Target, an HTH arsR-type domain-containing protein from the Patescibacteria group (possibly a single domain of it): MNKYMKKMERILKALANQRRLAILKYLKENKESPVAEIAEEIDLSFKATSKHLGVLSAADIVEKEQRSLQMFYRLSDNQQLPAKYIISLL

Starting binder, a 118-residue nanobody: EVQLVESGGGLVQPGRSLTLSCAASGFISSNSEMGWYRQAPGKQRELVAAIRRTITVYADSVKGRFTISRDNAKNSIYLQMNSLRPEDTALYYCARRRFAYLPPSIVWGQGTQVTVSS

Numbering is sequential along each chain and follows no antibody scheme. The site is mostly helical. Target E37, E40 and E41, with D43 in a loop, form an acidic patch that faces binder F27 and S29 in CDR1 and R96 and R98 in CDR3. Binder residues 99 to 102 extend toward target R19, A22, K25 and I42, while CDR2 reaches target N30.

All structures and outcomes here are computed, and none has been confirmed by experiment. Each mutant is built on and compared with the template, the best design so far, which at first is the starting binder. Mutations always refer to the binder.

## Mutant 1: S30N/S32R/F99R

Carrying S30N/S32R/F99R, the binder forms a predicted interaction with the target that is weaker than the template's. In the template, both serines only graze the acidic patch, while F99 lies against target Y26, E29 and E41 and makes backbone hydrogen bonds to K25 and E41. The mutant cannot be placed reliably. An arginine near target K25 may be unfavorable, but the three mutations cannot be judged separately.

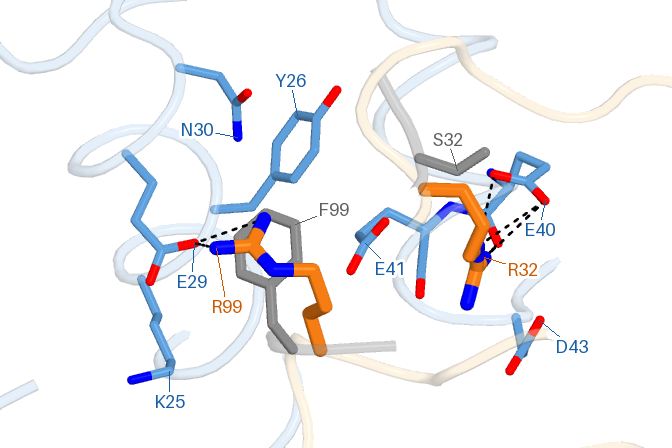
F99R and S32R near target K25, Y26, E29, E40 and E41, with old side chains in gray, new ones in orange and target residues in blue. In every panel, a dashed line is a polar contact in that particular model; the description keeps to bonds found in a majority of the models.

## Mutant 2: S29R

One would expect the S29R mutant to bind the target more weakly than the template does. Binder S29 rests against target E37 and E40, with a backbone hydrogen bond to E40. Arginine would complement their charge, yet the model finds no dependable pose for it. Its bulk may be hard to accommodate in this version of the binder.

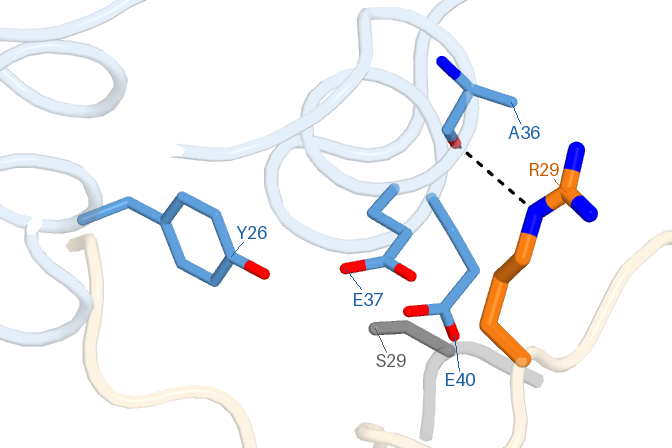
S29R beside target Y26, A36, E37 and E40.

## Mutant 3: S30F

Benchmarked against the template, S30F ranks about equally for predicted binding. Binder S30 only brushes target E37, and the phenylalanine finds no lasting contact. A ring with nothing to bury itself against presumably adds little, and the template keeps its serine.

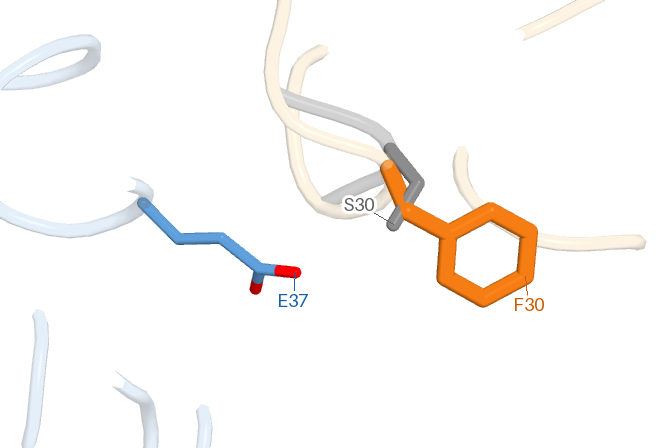
S30F with target E37.

## Mutant 4: N31D

The predicted binding outcome for N31D, relative to the template, is a loss. Binder N31, in CDR1, hydrogen bonds to target Y26 and sits against Y26 and N30. The aspartate's placement is uncertain. It has nearly the same shape, but lacks the amide's hydrogen bond donor and brings negative charge toward an acidic surface, either of which could hurt.

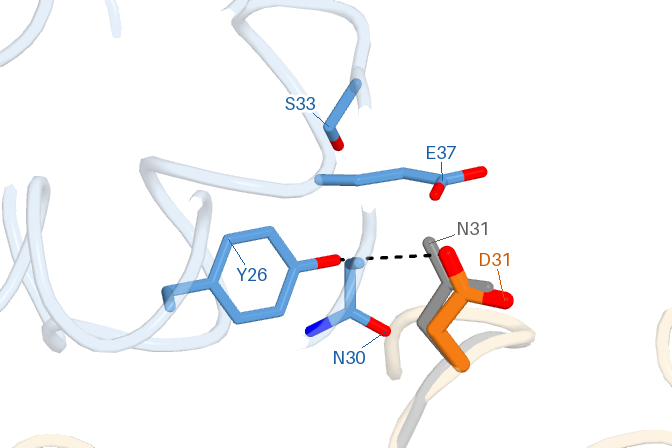
N31D near target Y26, N30, S33 and E37.

## Mutant 5: S32R/R96L/L102F

S32R/R96L/L102F, applied to the template, yields what is modelled as a looser binder. Beforehand, binder R96 forms salt bridges with target E40 and E41, S32 grazes E40, and L102 leans on K25. No trustworthy pose emerges afterward. Leucine cannot make salt bridges, so R96L is a plausible cause, though the larger side chains at 32 and 102 may contribute.

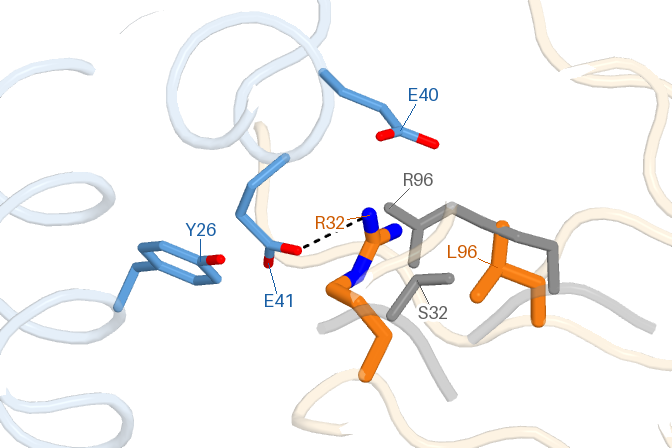
S32R and R96L with target Y26, E40 and E41.

## Mutant 6: F27Y

The expected effect of F27Y on affinity is detrimental. The ring of binder F27 lies against target E37 and E40, and glutamates can offer such a ring their methylene groups despite their charged tips. Tyrosine adds only a hydroxyl, which may lack room or be costly to bury. The mutant's structure is too uncertain to tell.

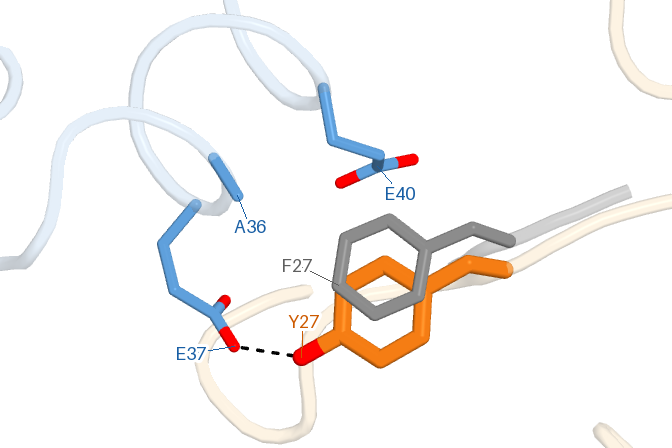
F27Y beside target A36, E37 and E40.

## Mutant 7: L102I

With L102I, the binder's computed interaction with the target is stronger than the template's. Isoleucine rests on target K25 just as leucine does. Elsewhere, binder R52 loses its hydrogen bond to target N30, F99 its packing against E29, and A100 its backbone hydrogen bond to E41. These contacts do not explain the gain, although a beta-branched residue might favor a useful CDR3 shape. L102I joins the template.

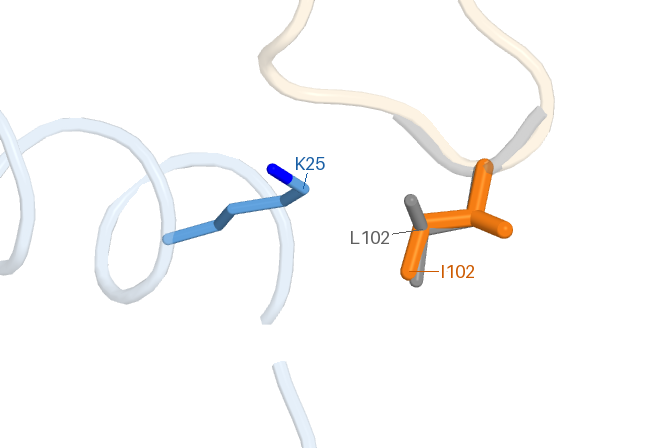
L102I with target K25.

## Mutant 8: S29R

On the template that now carries I102, one would expect S29R to bind far more weakly. Here binder S29 hydrogen bonds to target E37, besides its packing and backbone hydrogen bond with E40. The arginine has no settled position. Replacing a short polar side chain with a long one probably disrupts this close fit.

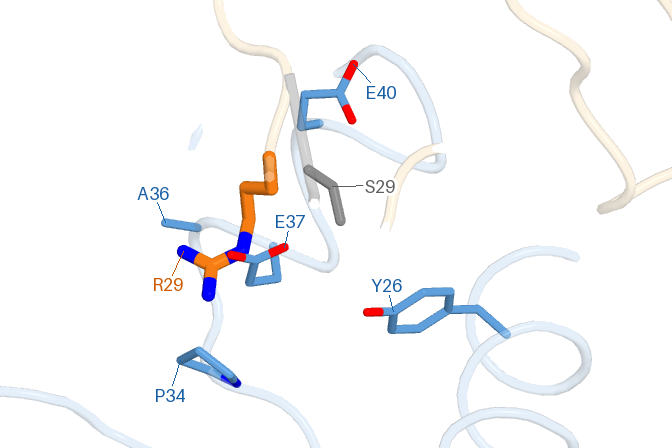
S29R laid onto the template's pose, near target Y26, A36, E37 and E40.

## Mutant 9: R52Y/A100I/Y101F

Set against the template, R52Y/A100I/Y101F ranks far lower for predicted binding. In the template, binder R52 forms a salt bridge with target E29, and A100 sits against A22. Binder Y101 contacts target A22 and I42 and hydrogen bonds to R19 and the I42 backbone. The mutant, which the model cannot position with confidence, removes a charge and a hydroxyl and adds bulk at 100. Any of these could be responsible.

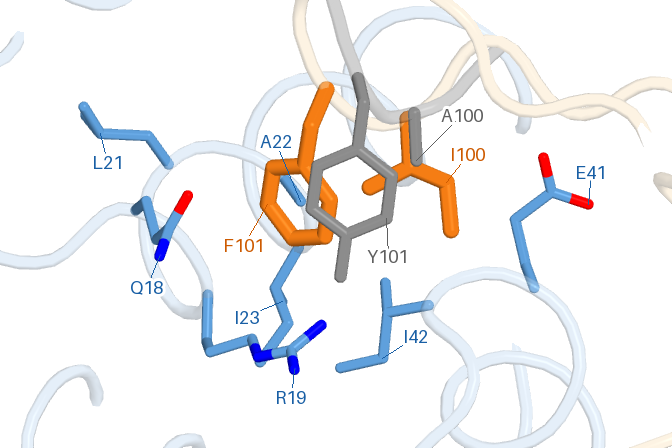
Y101F and A100I laid onto the template's pose, among target R19, A22, E41 and I42.

## Mutant 10: F99L

For F99L, the computed binding outcome against the template is a gain. By this stage, the one steady contact of binder F99 is a backbone hydrogen bond to target K25, and leucine keeps it. The ring seems dispensable, and a smaller hydrophobic side chain may fit the loop more easily, but the contacts show no reason for the improvement. F99L is carried forward.

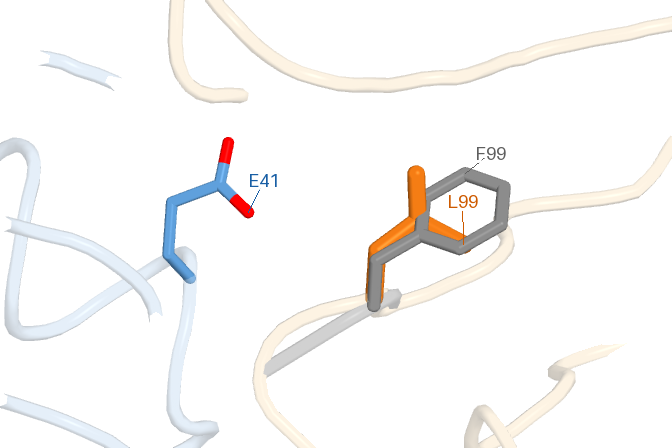
F99L with target E41.

## Mutant 11: S29R

Applied to the template with L99 and I102, S29R yields a far looser binder in the prediction. Binder S29 now hydrogen bonds to target E37 and E41, nestles against E40 and E41, and retains its backbone hydrogen bond to E40. The mutant lacks a reliable pose. Charge attraction alone apparently cannot replace this short-range network.

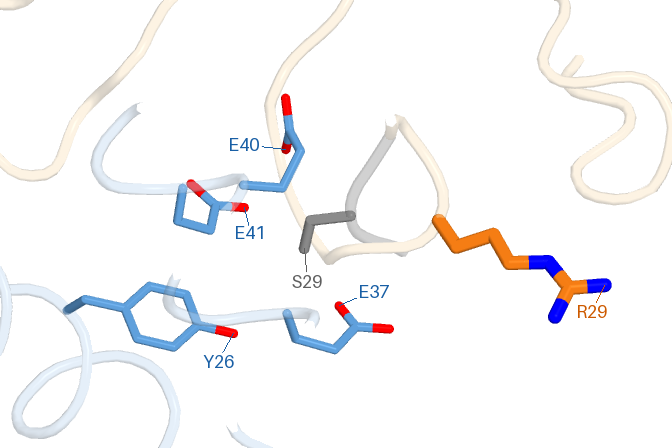
S29R laid onto the template's pose, beside target Y26, E37, E40 and E41.

## Mutant 12: S29R/S32A/R97I

The predicted effect of S29R/S32A/R97I on affinity is beneficial. In place of the serine's hydrogen bonds to target E37 and E41, binder R29 forms a salt bridge with E41 and lies along Y26, E37, E40 and E41, keeping the backbone hydrogen bond to E40. Binder S32 has a backbone hydrogen bond to target E41, whereas A32 only skims E40. Position 97 makes no lasting target contact with either residue.

The surrounding interface shifts too. Binder F27 reaches target A36, and L99 and A100 gain backbone hydrogen bonds to E41. Binder N31 loses its hydrogen bond to target Y26 and its packing on N30, and R53 loses its hydrogen bond to N30.

Since S29R alone ranks far lower on the same template, S32A, R97I or both must make the difference. They may let the loops settle around the arginine, but no mutant separates their roles. All three mutations enter the template.

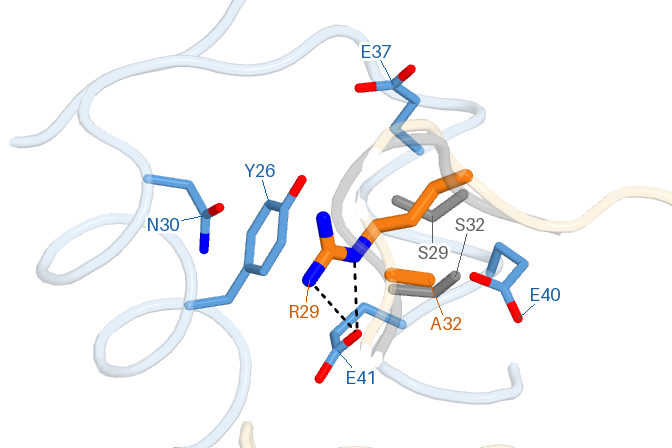
S29R and S32A with target Y26, N30, E37, E40 and E41.

## Mutant 13: A100Y

Carrying A100Y, the binder has a far weaker modelled interaction with the target than the template has. Binder A100 tucks against target A22 and E41, with a backbone hydrogen bond to E41. The tyrosine mutant has no well-defined pose. Its ring probably needs more room than exists where the backbone comes so close to the target.

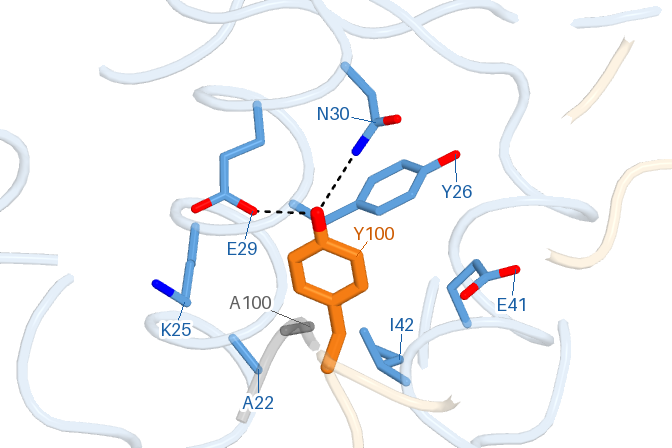
A100Y among target A22, K25, Y26, E41 and I42.

## Mutant 14: R96K

One would expect R96K to bind far more weakly than the template. Lysine nevertheless keeps the salt bridges to target E40 and E41. Binder F27 loses contact with target A36, and R29 loses its backbone hydrogen bond to E40 and its packing on E41. In exchange, R29 gains a salt bridge with target E40, and binder R53 regains its hydrogen bond to N30. Arginine's broad, flat guanidinium group may organize this region in a way that a single amino group cannot.

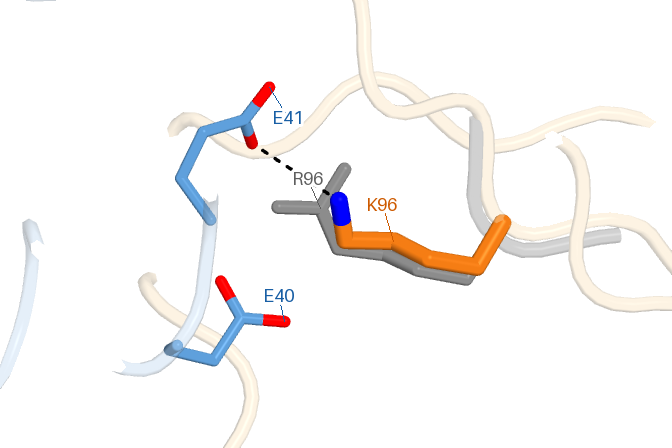
R96K with target E40 and E41.

## Mutant 15: I28K/R96Y/L99D

Compared with the template, I28K/R96Y/L99D ranks far lower for computed binding. In the template, binder I28 hardly meets target E40, R96 pairs with E40 and E41, and L99 makes backbone hydrogen bonds to K25 and E41. The mutant's contacts cannot be read with confidence. Losing the salt bridges and putting an acid near target E41 are both likely costs, though neither is isolated here.

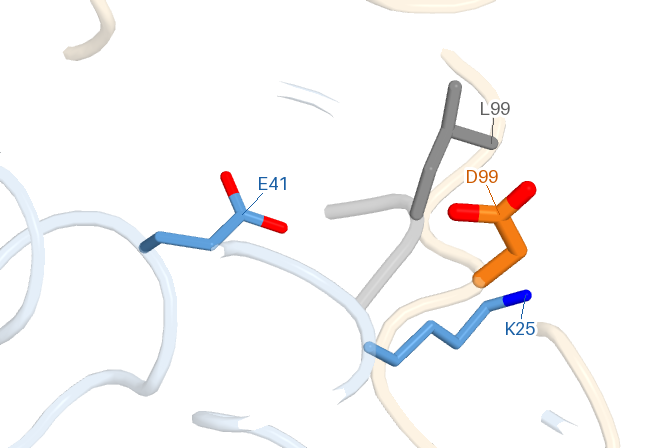
L99D near target K25 and E41.

## Mutant 16: F27L

The predicted binding outcome for F27L, with the template as reference, is a large loss. Binder F27 covers target A36, E37 and E40, and no credible pose is found with leucine. Leucine is also hydrophobic, so the size and flat face of the ring probably matter here.

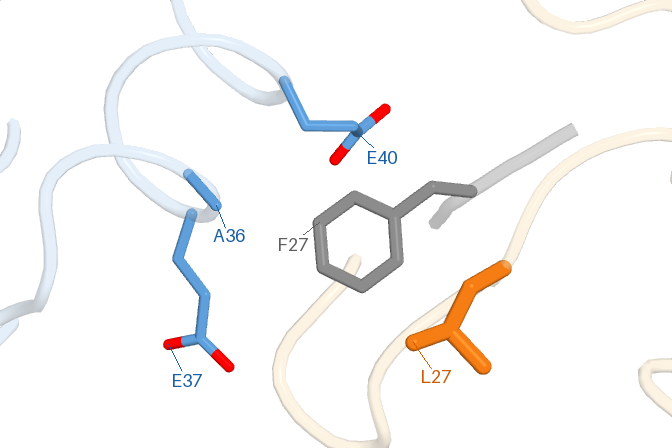
F27L laid onto the template's pose, beside target A36, E37 and E40.

## Final design

The best design overall is mutant 12: EVQLVESGGGLVQPGRSLTLSCAASGFIRSNAEMGWYRQAPGKQRELVAAIRRTITVYADSVKGRFTISRDNAKNSIYLQMNSLRPEDTALYYCARIRLAYIPPSIVWGQGTQVTVSS

It differs from the starting binder by S29R/S32A/R97I/F99L/L102I and ranks far above it for predicted binding, with a confidently modelled interface.

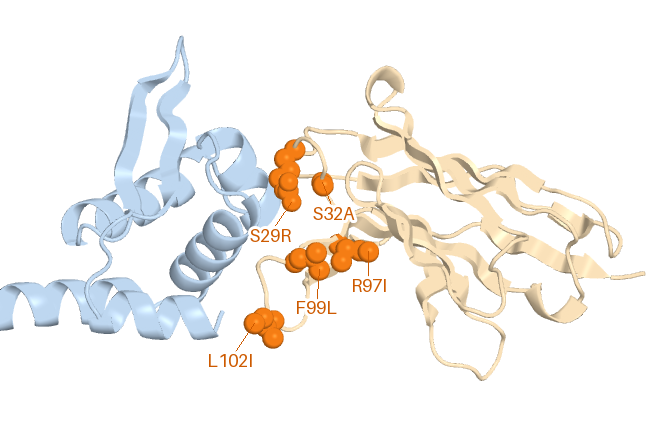
The whole final complex, with the target in pale blue, the binder in pale orange and the side chains that differ from the start as orange spheres.

## What this target wants

The predictions favor arginines facing the target's acidic patch. Binder R96 pairs with target E40 and E41, and even lysine is a poor substitute. Binder R98, never mutated here, pairs with target E40 and D43. Binder R29 reaches target E41, but is favored only in the company of S32A/R97I; without them, serine ranks higher on every template tried.

Around these charges, the predictions favor closely fitted side chains. Binder position 27 prefers phenylalanine to tyrosine or leucine for covering target A36, E37 and E40. In CDR3, leucine at 99 and a small alanine at 100 accompany backbone hydrogen bonds to the target, and isoleucine at 102 rests on target K25. Binder Y101 lies against target A22 and I42, though it is never tested alone. Binder S30 ends up hydrogen bonded to target E37, and an aromatic ring there brings nothing on the starting binder.

The predictions argue against bulk at binder position 100, aspartate at 31 and replacement of F27 or R96. Charged residues at 99 and arginine at 32 are also suspect, but appear only alongside other mutations. Positive charge seems to help against this acidic site only where the side chain's shape and its neighbors allow it to fit.